Side-chain edits in a minibinder for a response regulator receiver domain

The target is a response regulator receiver domain-containing protein from Winogradskyella.

Target sequence: MKTSILLVDDDEDDRLFFQEAIEEINEDICFKSLNNGLEALEYLATCHTLPDAIFLDINMPIVDGHKCLEQLRSNINYDTIVVFMYSTSSVPQTITKLQEAGADFYIHKPISFNALKELIKRALDLLPRNTVENKQEKLFFITSENE

Starting binder: SHRFMMALEFPPVDVNGRRVYPLAVATIDLRRRLIRAEVDVMGKRFVFLARVVDGRVVVESVSGVNASVSELSPEVREEVRKKLEEIKEFFPPQ

Co-folded model of the target and the binder:
């Protein structure tokens, strides 16, 4: 019943910042953070229960976020995991490439703690187990032509 | 989906001699040129639906989630509009 979140980010300050935000949201969240894409792939291969969502940094050593995403999406068993790319970079070509590679969303890292908390709350509302928000957003985007 | 999310962070806004602290999360569809911003103002939430047309942001609607839209001060509405204009830089020219 708990929402399970995995953060993959090589910056220790970003991992701590995210963990503190999760703790203050007051949701019953199972949270884990890892240092790089290789650790993430090894964790997923051995965990009992897959996370509901991964927040995945792009620029990481060893296995970067793009390569990690490709590996995740090459394994159909991980298709249930919602992937939020999580980066300080917002280059449109990069966003498009990552979404074409199978990222569900792209998130620009916020600066302030209150912004991070609000952003995490909104991201959690997008998860399949919390589908009410998706219905409202779907109506907005659906009214622009199906082609 | 060609969507991305970002927080919109604001300076404190003076409304009738009081400071309010707005915060928003925008969902941006680069392909459809649409922005949905959910704005929190001291616990009251409002949704701005906007379109990017010819280098301008056109706000198509503003609605309240847990409050009436009349409770959204003009000062905060203007600050949101300004922030949405900054987001237009992510959209390619038409």
């Amino acid at each position: 019943m708990k929402t399970s979140i995995l953060l993959v980010d090589d910056d220790e300050d970003d991992r701590l910042f995210f963990q503190e935000a999760i703790e203050e949201i007051n949701e019953d969240i199972c949270f884990k953070s890892l240092n790089n894409g290789l650790e993430a792939l090894e964790y997923l291969a051995t965990c009992h229960t897959l996370p509901d969502a991964i927040f995945l940094d792009i620029n990481m050593p060893i296995v970067d976020g793009h390569k990690c995403l490709e590996q995740l999406r090459s394994n159909i068993n991980y298709d249930t995991i919602v992937v939020f790319m999580y980066s300080t970079s917002s280059v449109p070509q990069t966003i498009t490439k990552l979404q074409e590679a199978g990222a569900d969303f792209y998130i620009h890292k916020p600066i302030s703690f209150n912004a991070l908390k609000e952003l995490i709350k909104r991201a959690l509302d997008l998860l399949p187990r919390n589908t009410v928000e998706n219905k409202q957003e779907k109506l907005f985007f659906i009214t622009s032509e199906n082609e | 989906s060609h969507r991305f999310m970002m927080a919109l962070e604001f300076p404190p806004v003076d409304v009738n001699g009081r400071r309010v602290y707005p915060l928003a999360v925008a969902t941006i569809d680069l392909r459809r040129r649409l922005i949905r911003a959910e704005v929190d103002v001291m616990g009251k939430r409002f949704v701005f639906l906007a379109r990017v047309v010819d280098g301008r942001v056109v706000v198509e609607s503003v609605s309240g989630v847990n409050a009436s839209v009349s409770e959204l001060s003009p000062e905060v509405r203007e600050e949101v509009r300004k922030k949405l204009e900054e987001i237009k830089e992510f959209f390619p020219p038409q």

Every structure and binding effect described here is a computed prediction, not a measurement.

The first design carries A7E/E38L. Per the model, it probably impairs recognition of the target, so the starting binder remains the baseline. Binder Ala7, on strand 1, lightly touches the target's Pro110, Ala115 and Leu119, while Glu38, on strand 5, forms a salt bridge with target Arg122. The variant has no reliable pose, so its contacts are unknown. Pushing a charge into a nonpolar spot and removing a salt bridge could each be costly.

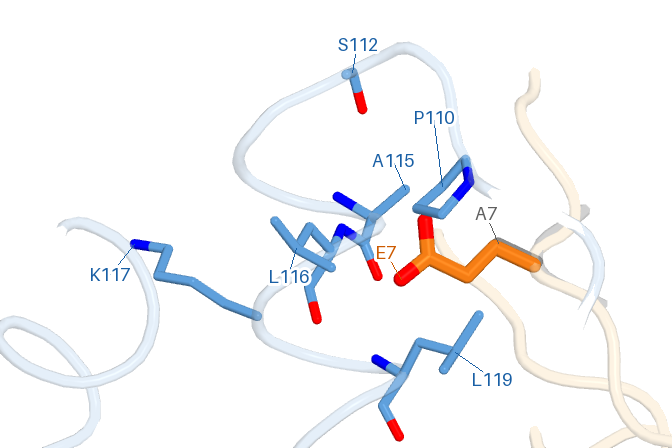
A7E laid onto the earlier pose near target Pro110, Ala115 and Leu119, with the old side chain gray, the new one orange and target residues blue. The close-ups each come from a single predicted structure, whose polar contacts are dashed; some don't hold up in repeat predictions, and the text doesn't count them.

Next comes T27I/R36M, which is predicted to bind far better and becomes the baseline. On binder strand 4, Thr27 only grazes target Glu137 and Phe141, whereas Ile27 packs against Phe141. On strand 5, Arg36 pairs with Glu137 but sits near the target's like-charged Arg122; Met36 trades both interactions for packing on Phe141. Together the edits plausibly give an aromatic patch better nonpolar partners and relieve a repulsion.

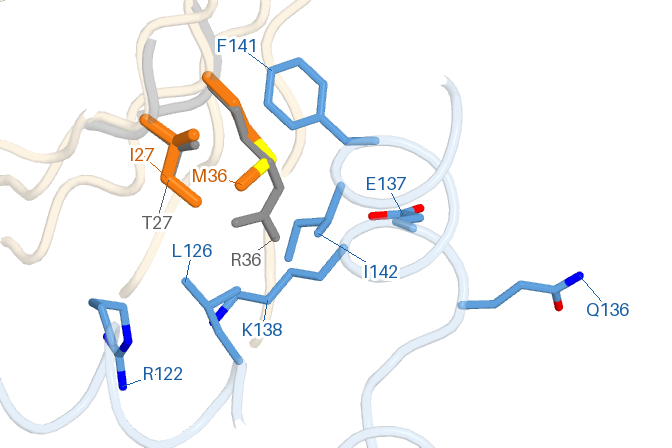
T27I/R36M with target Arg122, Leu126, Glu137 and Phe141.

With H2T/E38D, predicted affinity rises, and both edits are carried forward. Near the binder's N-terminus, His2 rests on target Thr96, while Thr2 just brushes Gln99. Asp38 keeps the salt bridge to target Arg122 and also packs against it, although it lies near the negative Glu137. Binder Met5 picks up target Leu126, and Met36 picks up Glu137. The shorter acid may let the surfaces settle together, but the two edits cannot be separated.

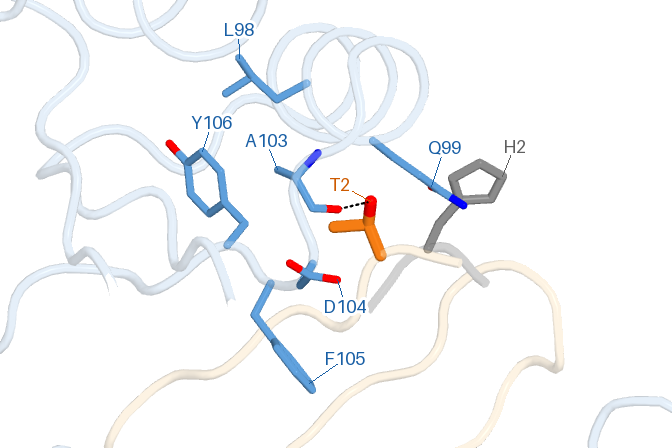
H2T, with the old binder laid onto the new pose, near target Gln99, Phe105 and Tyr106.

The model indicates that R32E probably enhances recognition, and it joins the baseline. In this binder loop, Arg32 hydrogen-bonds to the backbone of target Phe140 and packs on Ser144. Glu32 makes only glancing contact with Thr143 and Ser144. As a lone edit it earns the credit, yet the contacts do not explain the gain.

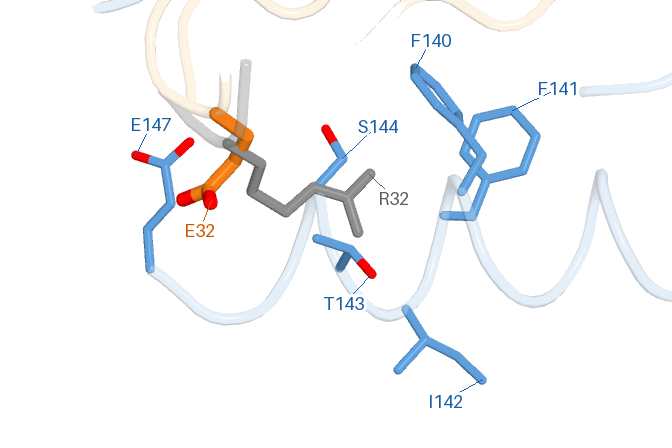
R32E with target Phe140, Thr143 and Ser144.

Against that baseline, T2I/M36R comes out worse in the prediction and is dropped. Binder Thr2 by now packs on target Ile95, and Ile2 extends this to Thr96 and Gln99. Met36 lies against target Glu137, Phe140 and Phe141. Restoring arginine recovers the Glu137 salt bridge, but loses Phe141 and again puts a positive charge near Arg122. That exchange may outweigh any benefit from the extra packing at position 2.

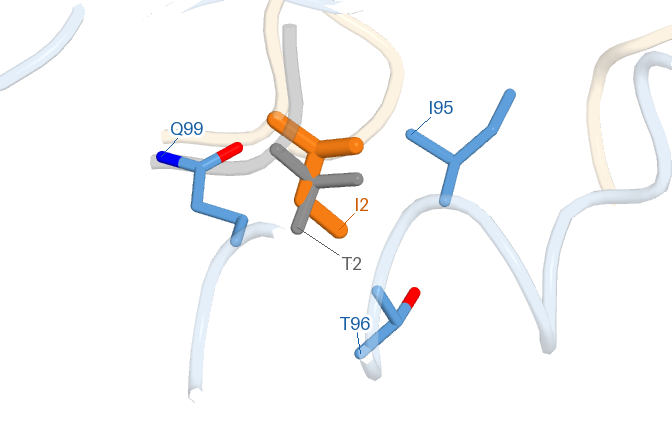
T2I with target Ile95, Thr96 and Gln99.

With A7V/E9W, affinity is expected to fall sharply, so the baseline stands. Binder Ala7 and the loop residue Glu9 both pack on target Ala115, and Glu9 hydrogen-bonds to Ser112. The model cannot place the variant with confidence. Both replacements are bulkier, and tryptophan cannot accept a hydrogen bond as a carboxylate does, so crowding or a lost polar anchor could be responsible.

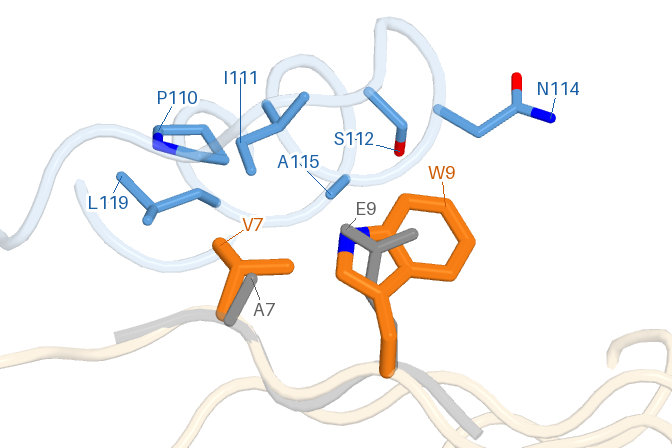
A7V/E9W laid onto the earlier pose near target Ser112, Ala115 and Leu119.

According to the model, I28L/F90L probably improves recognition, and it becomes the baseline. On binder strand 4, Ile28 has no lasting target contact, and Leu28 only skims Phe140. In the binder's helix, Phe90 packs on target Ser90, whereas Leu90 lightly touches Ser90 and Pro92. Elsewhere, binder Ser1 and Arg3 gain hydrogen bonds to target Ser144, and Phe4 takes over from Met6 in packing on His108. The benefit may therefore be indirect, a small adjustment in how the binder sits.

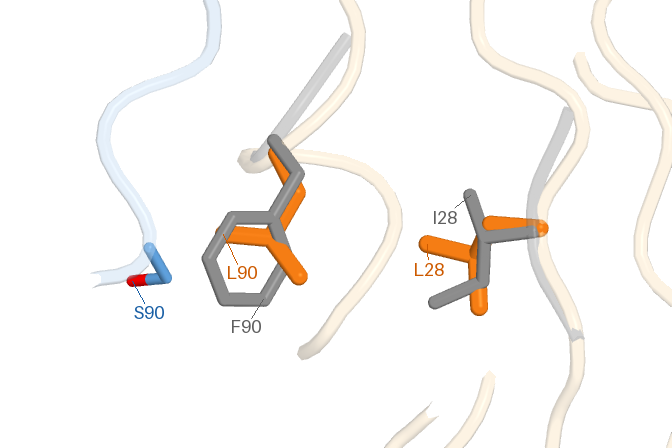
I28L/F90L with target Ser90.

The V20I/A37E design is predicted to bind less well than the baseline and is set aside. Neither binder position, on strands 3 and 5, holds a steady target contact before or after. Binder Val47 and Val65 gain packing on target Gln136 and Asn134, but Thr2 leaves Ile95 and Arg3 loses its backbone hydrogen bond to Gln99. The edits may act through the binder's own fold, since direct contacts offer no explanation.

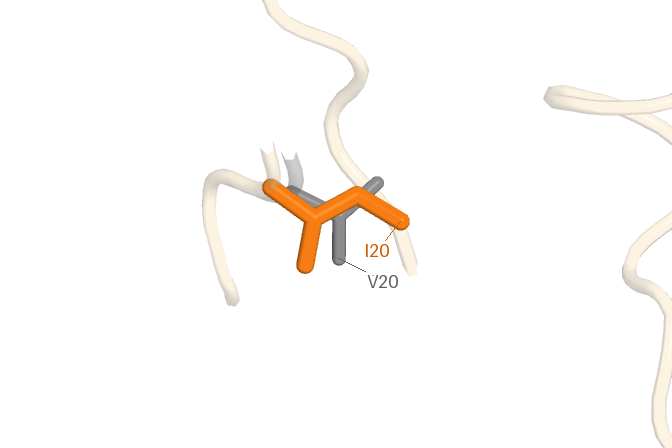
V20I, with no target residue close enough to be drawn.

Under I27F/D29N, predicted affinity drops steeply, and neither edit is kept. Binder Ile27 now nestles among target Phe105, Leu126 and Phe140. Phe27 keeps Phe140 but exchanges the others for Arg122 and Phe141, suggesting that the ring does not fit where isoleucine does. Further along strand 4, Asn29 preserves Asp29's packing on target Phe140 and hydrogen bond to Ser144, though without the charge. Binder Ser1 and Arg3 lose their bonds to Ser144.

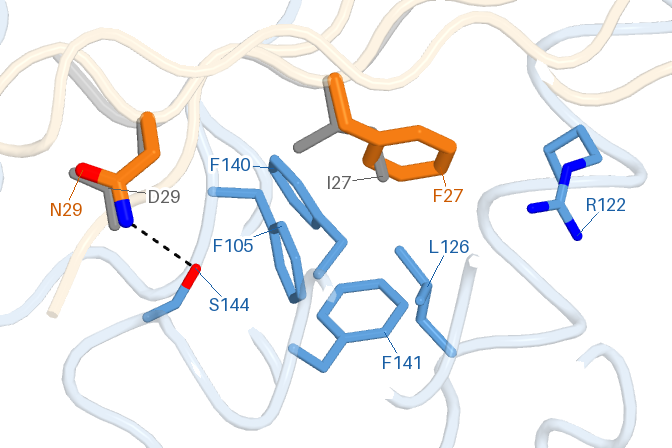
I27F/D29N with target Phe105, Arg122, Leu126, Phe140, Phe141 and Ser144.

Per the model, V25L/D40E probably impairs recognition severely, and it is discarded. On binder strand 4, Leu25 touches the same target residues as Val25: Glu118, Leu119 and Arg122. On strand 5, Glu40 stays near the like-charged Glu118, as Asp40 does. Binder Met5 loses target Ala123, and the N-terminal bonds to Ser144 disappear. Each edit adds just one carbon, which may be enough to wedge a close fit apart, though the unchanged partners leave the cause uncertain.

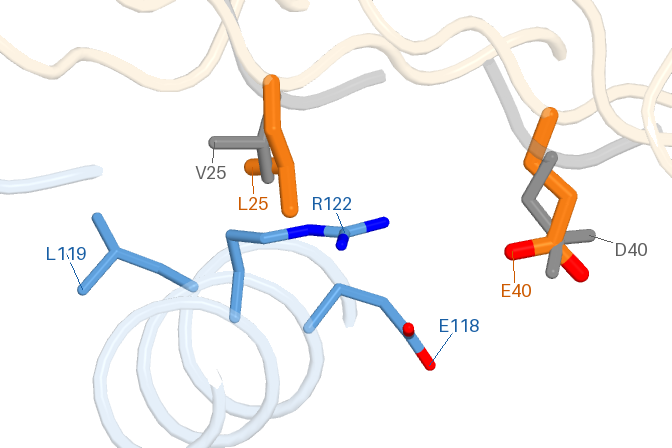
V25L/D40E with target Glu118, Leu119 and Arg122.

F4T/E9D is computed to be far worse than the baseline, which stays as it is. On binder strand 1, Phe4 packs among target Ser90, Ile95, Tyr106 and His108, a space threonine is probably too small to fill. Aspartate keeps Glu9's charge but may fall short of target Ser112. No trustworthy pose emerges, so both explanations are inferred from the old contacts alone.

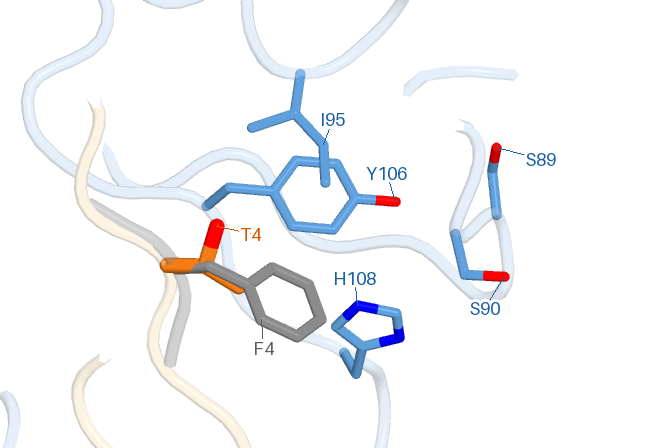
F4T with target Ser90, Ile95, Tyr106 and His108.

With M5I/M36R, affinity will probably decrease greatly, and the design is not retained. Binder Met5 pairs its backbone with target Tyr106 and His108, while its side chain reaches Ile107, Leu119, Arg122, Ala123 and Leu126. The shorter, branched Ile5 keeps the pairing, Ile107 and Leu119, but swaps the remaining helix contacts for Phe84 and Phe105. Arg36 again gains a salt bridge to target Glu137 and gives up Phe141. Both designs that restore Arg36 fare worse, which casts suspicion on it, though neither tests it alone.

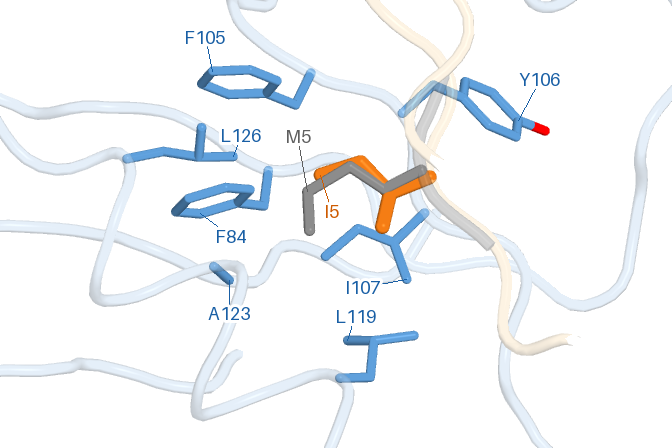
M5I with target Phe84, Phe105, Ile107, Leu119, Ala123 and Leu126.

The model suggests that L23G/L49M greatly weakens recognition, so the baseline holds. On binder strand 4, Leu23 covers target Asn114, Ala115 and Glu118, contacts that vanish with glycine. On strand 6, Leu49 packs on target Gln136, Leu139 and Phe140, whereas Met49 meets Phe141 instead. The pose shifts, and binder Glu9 loses its bond to target Ser112. Either leucine may help hold the binder in register.

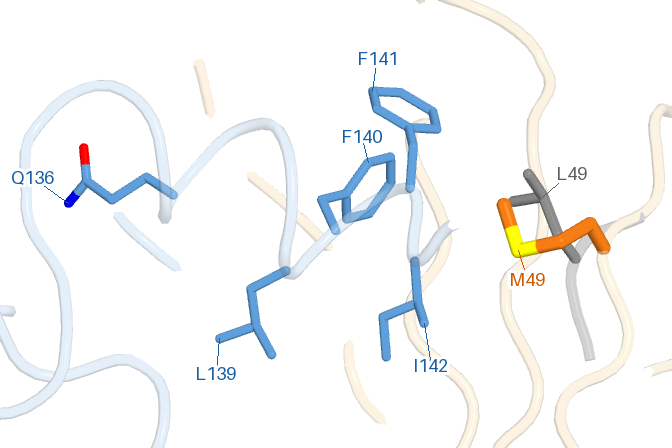
L49M with target Gln136, Leu139, Phe140 and Phe141.

For D29L/D38Q, the prediction is much poorer binding than the baseline, and both edits are left behind. Binder Leu29 keeps neither Asp29's hydrogen bond to target Ser144 nor its packing on Phe140. Gln38 still packs on target Arg122, hydrogen-bonds to it and removes the like charge near Glu137, while binder Arg45 gains a salt bridge to Glu118. These gains apparently cannot offset the loosening around target Ser144, which binder Ser1 and Arg3 also release.

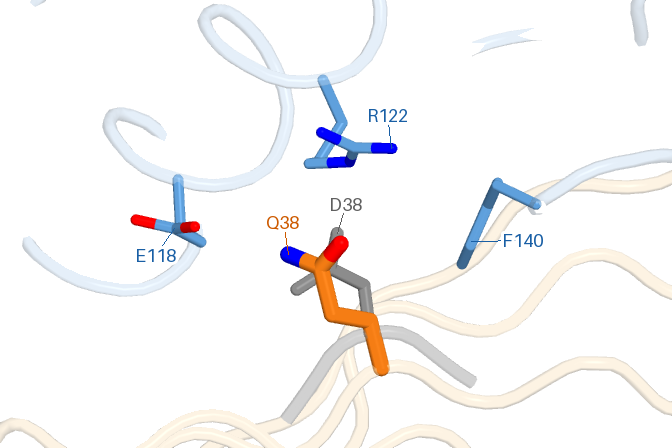
D38Q with target Glu118, Arg122 and Phe140.

With L23G/L90F, expected affinity falls a long way, and the baseline is unchanged. Binder Gly23 again abandons target Asn114, Ala115 and Glu118, and nearby Val25 loses Leu119. Binder Phe90 restores the earlier packing on target Ser90. Two large predicted losses with different partner edits make L23G the likely common cause, perhaps because glycine both removes packing and makes the strand more flexible.

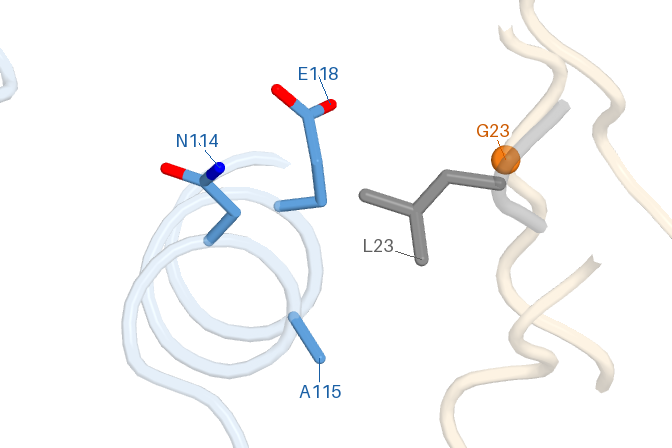
L23G with target Asn114, Ala115 and Glu118.

The best design overall combines H2T/T27I/I28L/R32E/R36M/E38D/F90L. It has a confidently modelled interface and is predicted to bind far better than the starting binder.

Final binder: STRFMMALEFPPVDVNGRRVYPLAVAILDLRERLIMADVDVMGKRFVFLARVVDGRVVVESVSGVNASVSELSPEVREEVRKKLEEIKELFPPQ

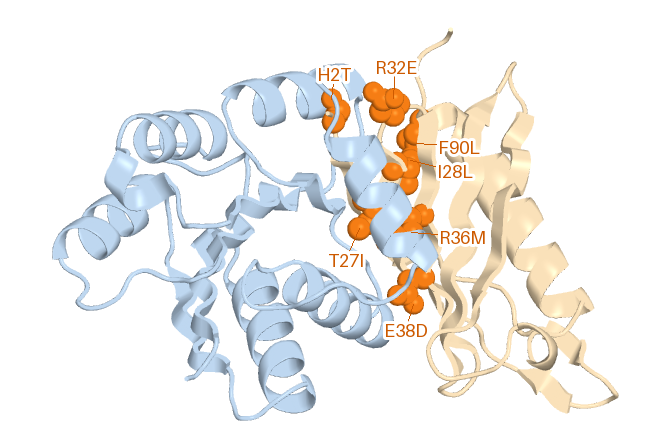
The final complex, with the target pale blue, the binder pale orange and side chains that differ from the start shown as orange spheres.

The predictions favor a binder whose first strand pairs with the backbone of target Tyr106 and His108, with a large aromatic at position 4 and a long, flexible methionine at 5. Against the target helix running from Asn114 to Leu126, they favor a small Ala7, a substantial nonpolar Leu23 and a compact Val25. Around target Phe140 and Phe141, they favor the aliphatic side chains of Ile27, Met36 and Leu49. The preferred polar residues are Glu9 reaching target Ser112, Asp29 at Ser144 and Asp38 beside Arg122, along with glutamate over arginine at binder position 32.

The predictions argue against arginine at binder position 36, glycine at 23, extra bulk at 7, 25 or 27, and shortening the side chains at 4, 5 or 9. Most of these preferences come from paired edits, so they are firmer as a picture of the whole surface than as rules for single residues.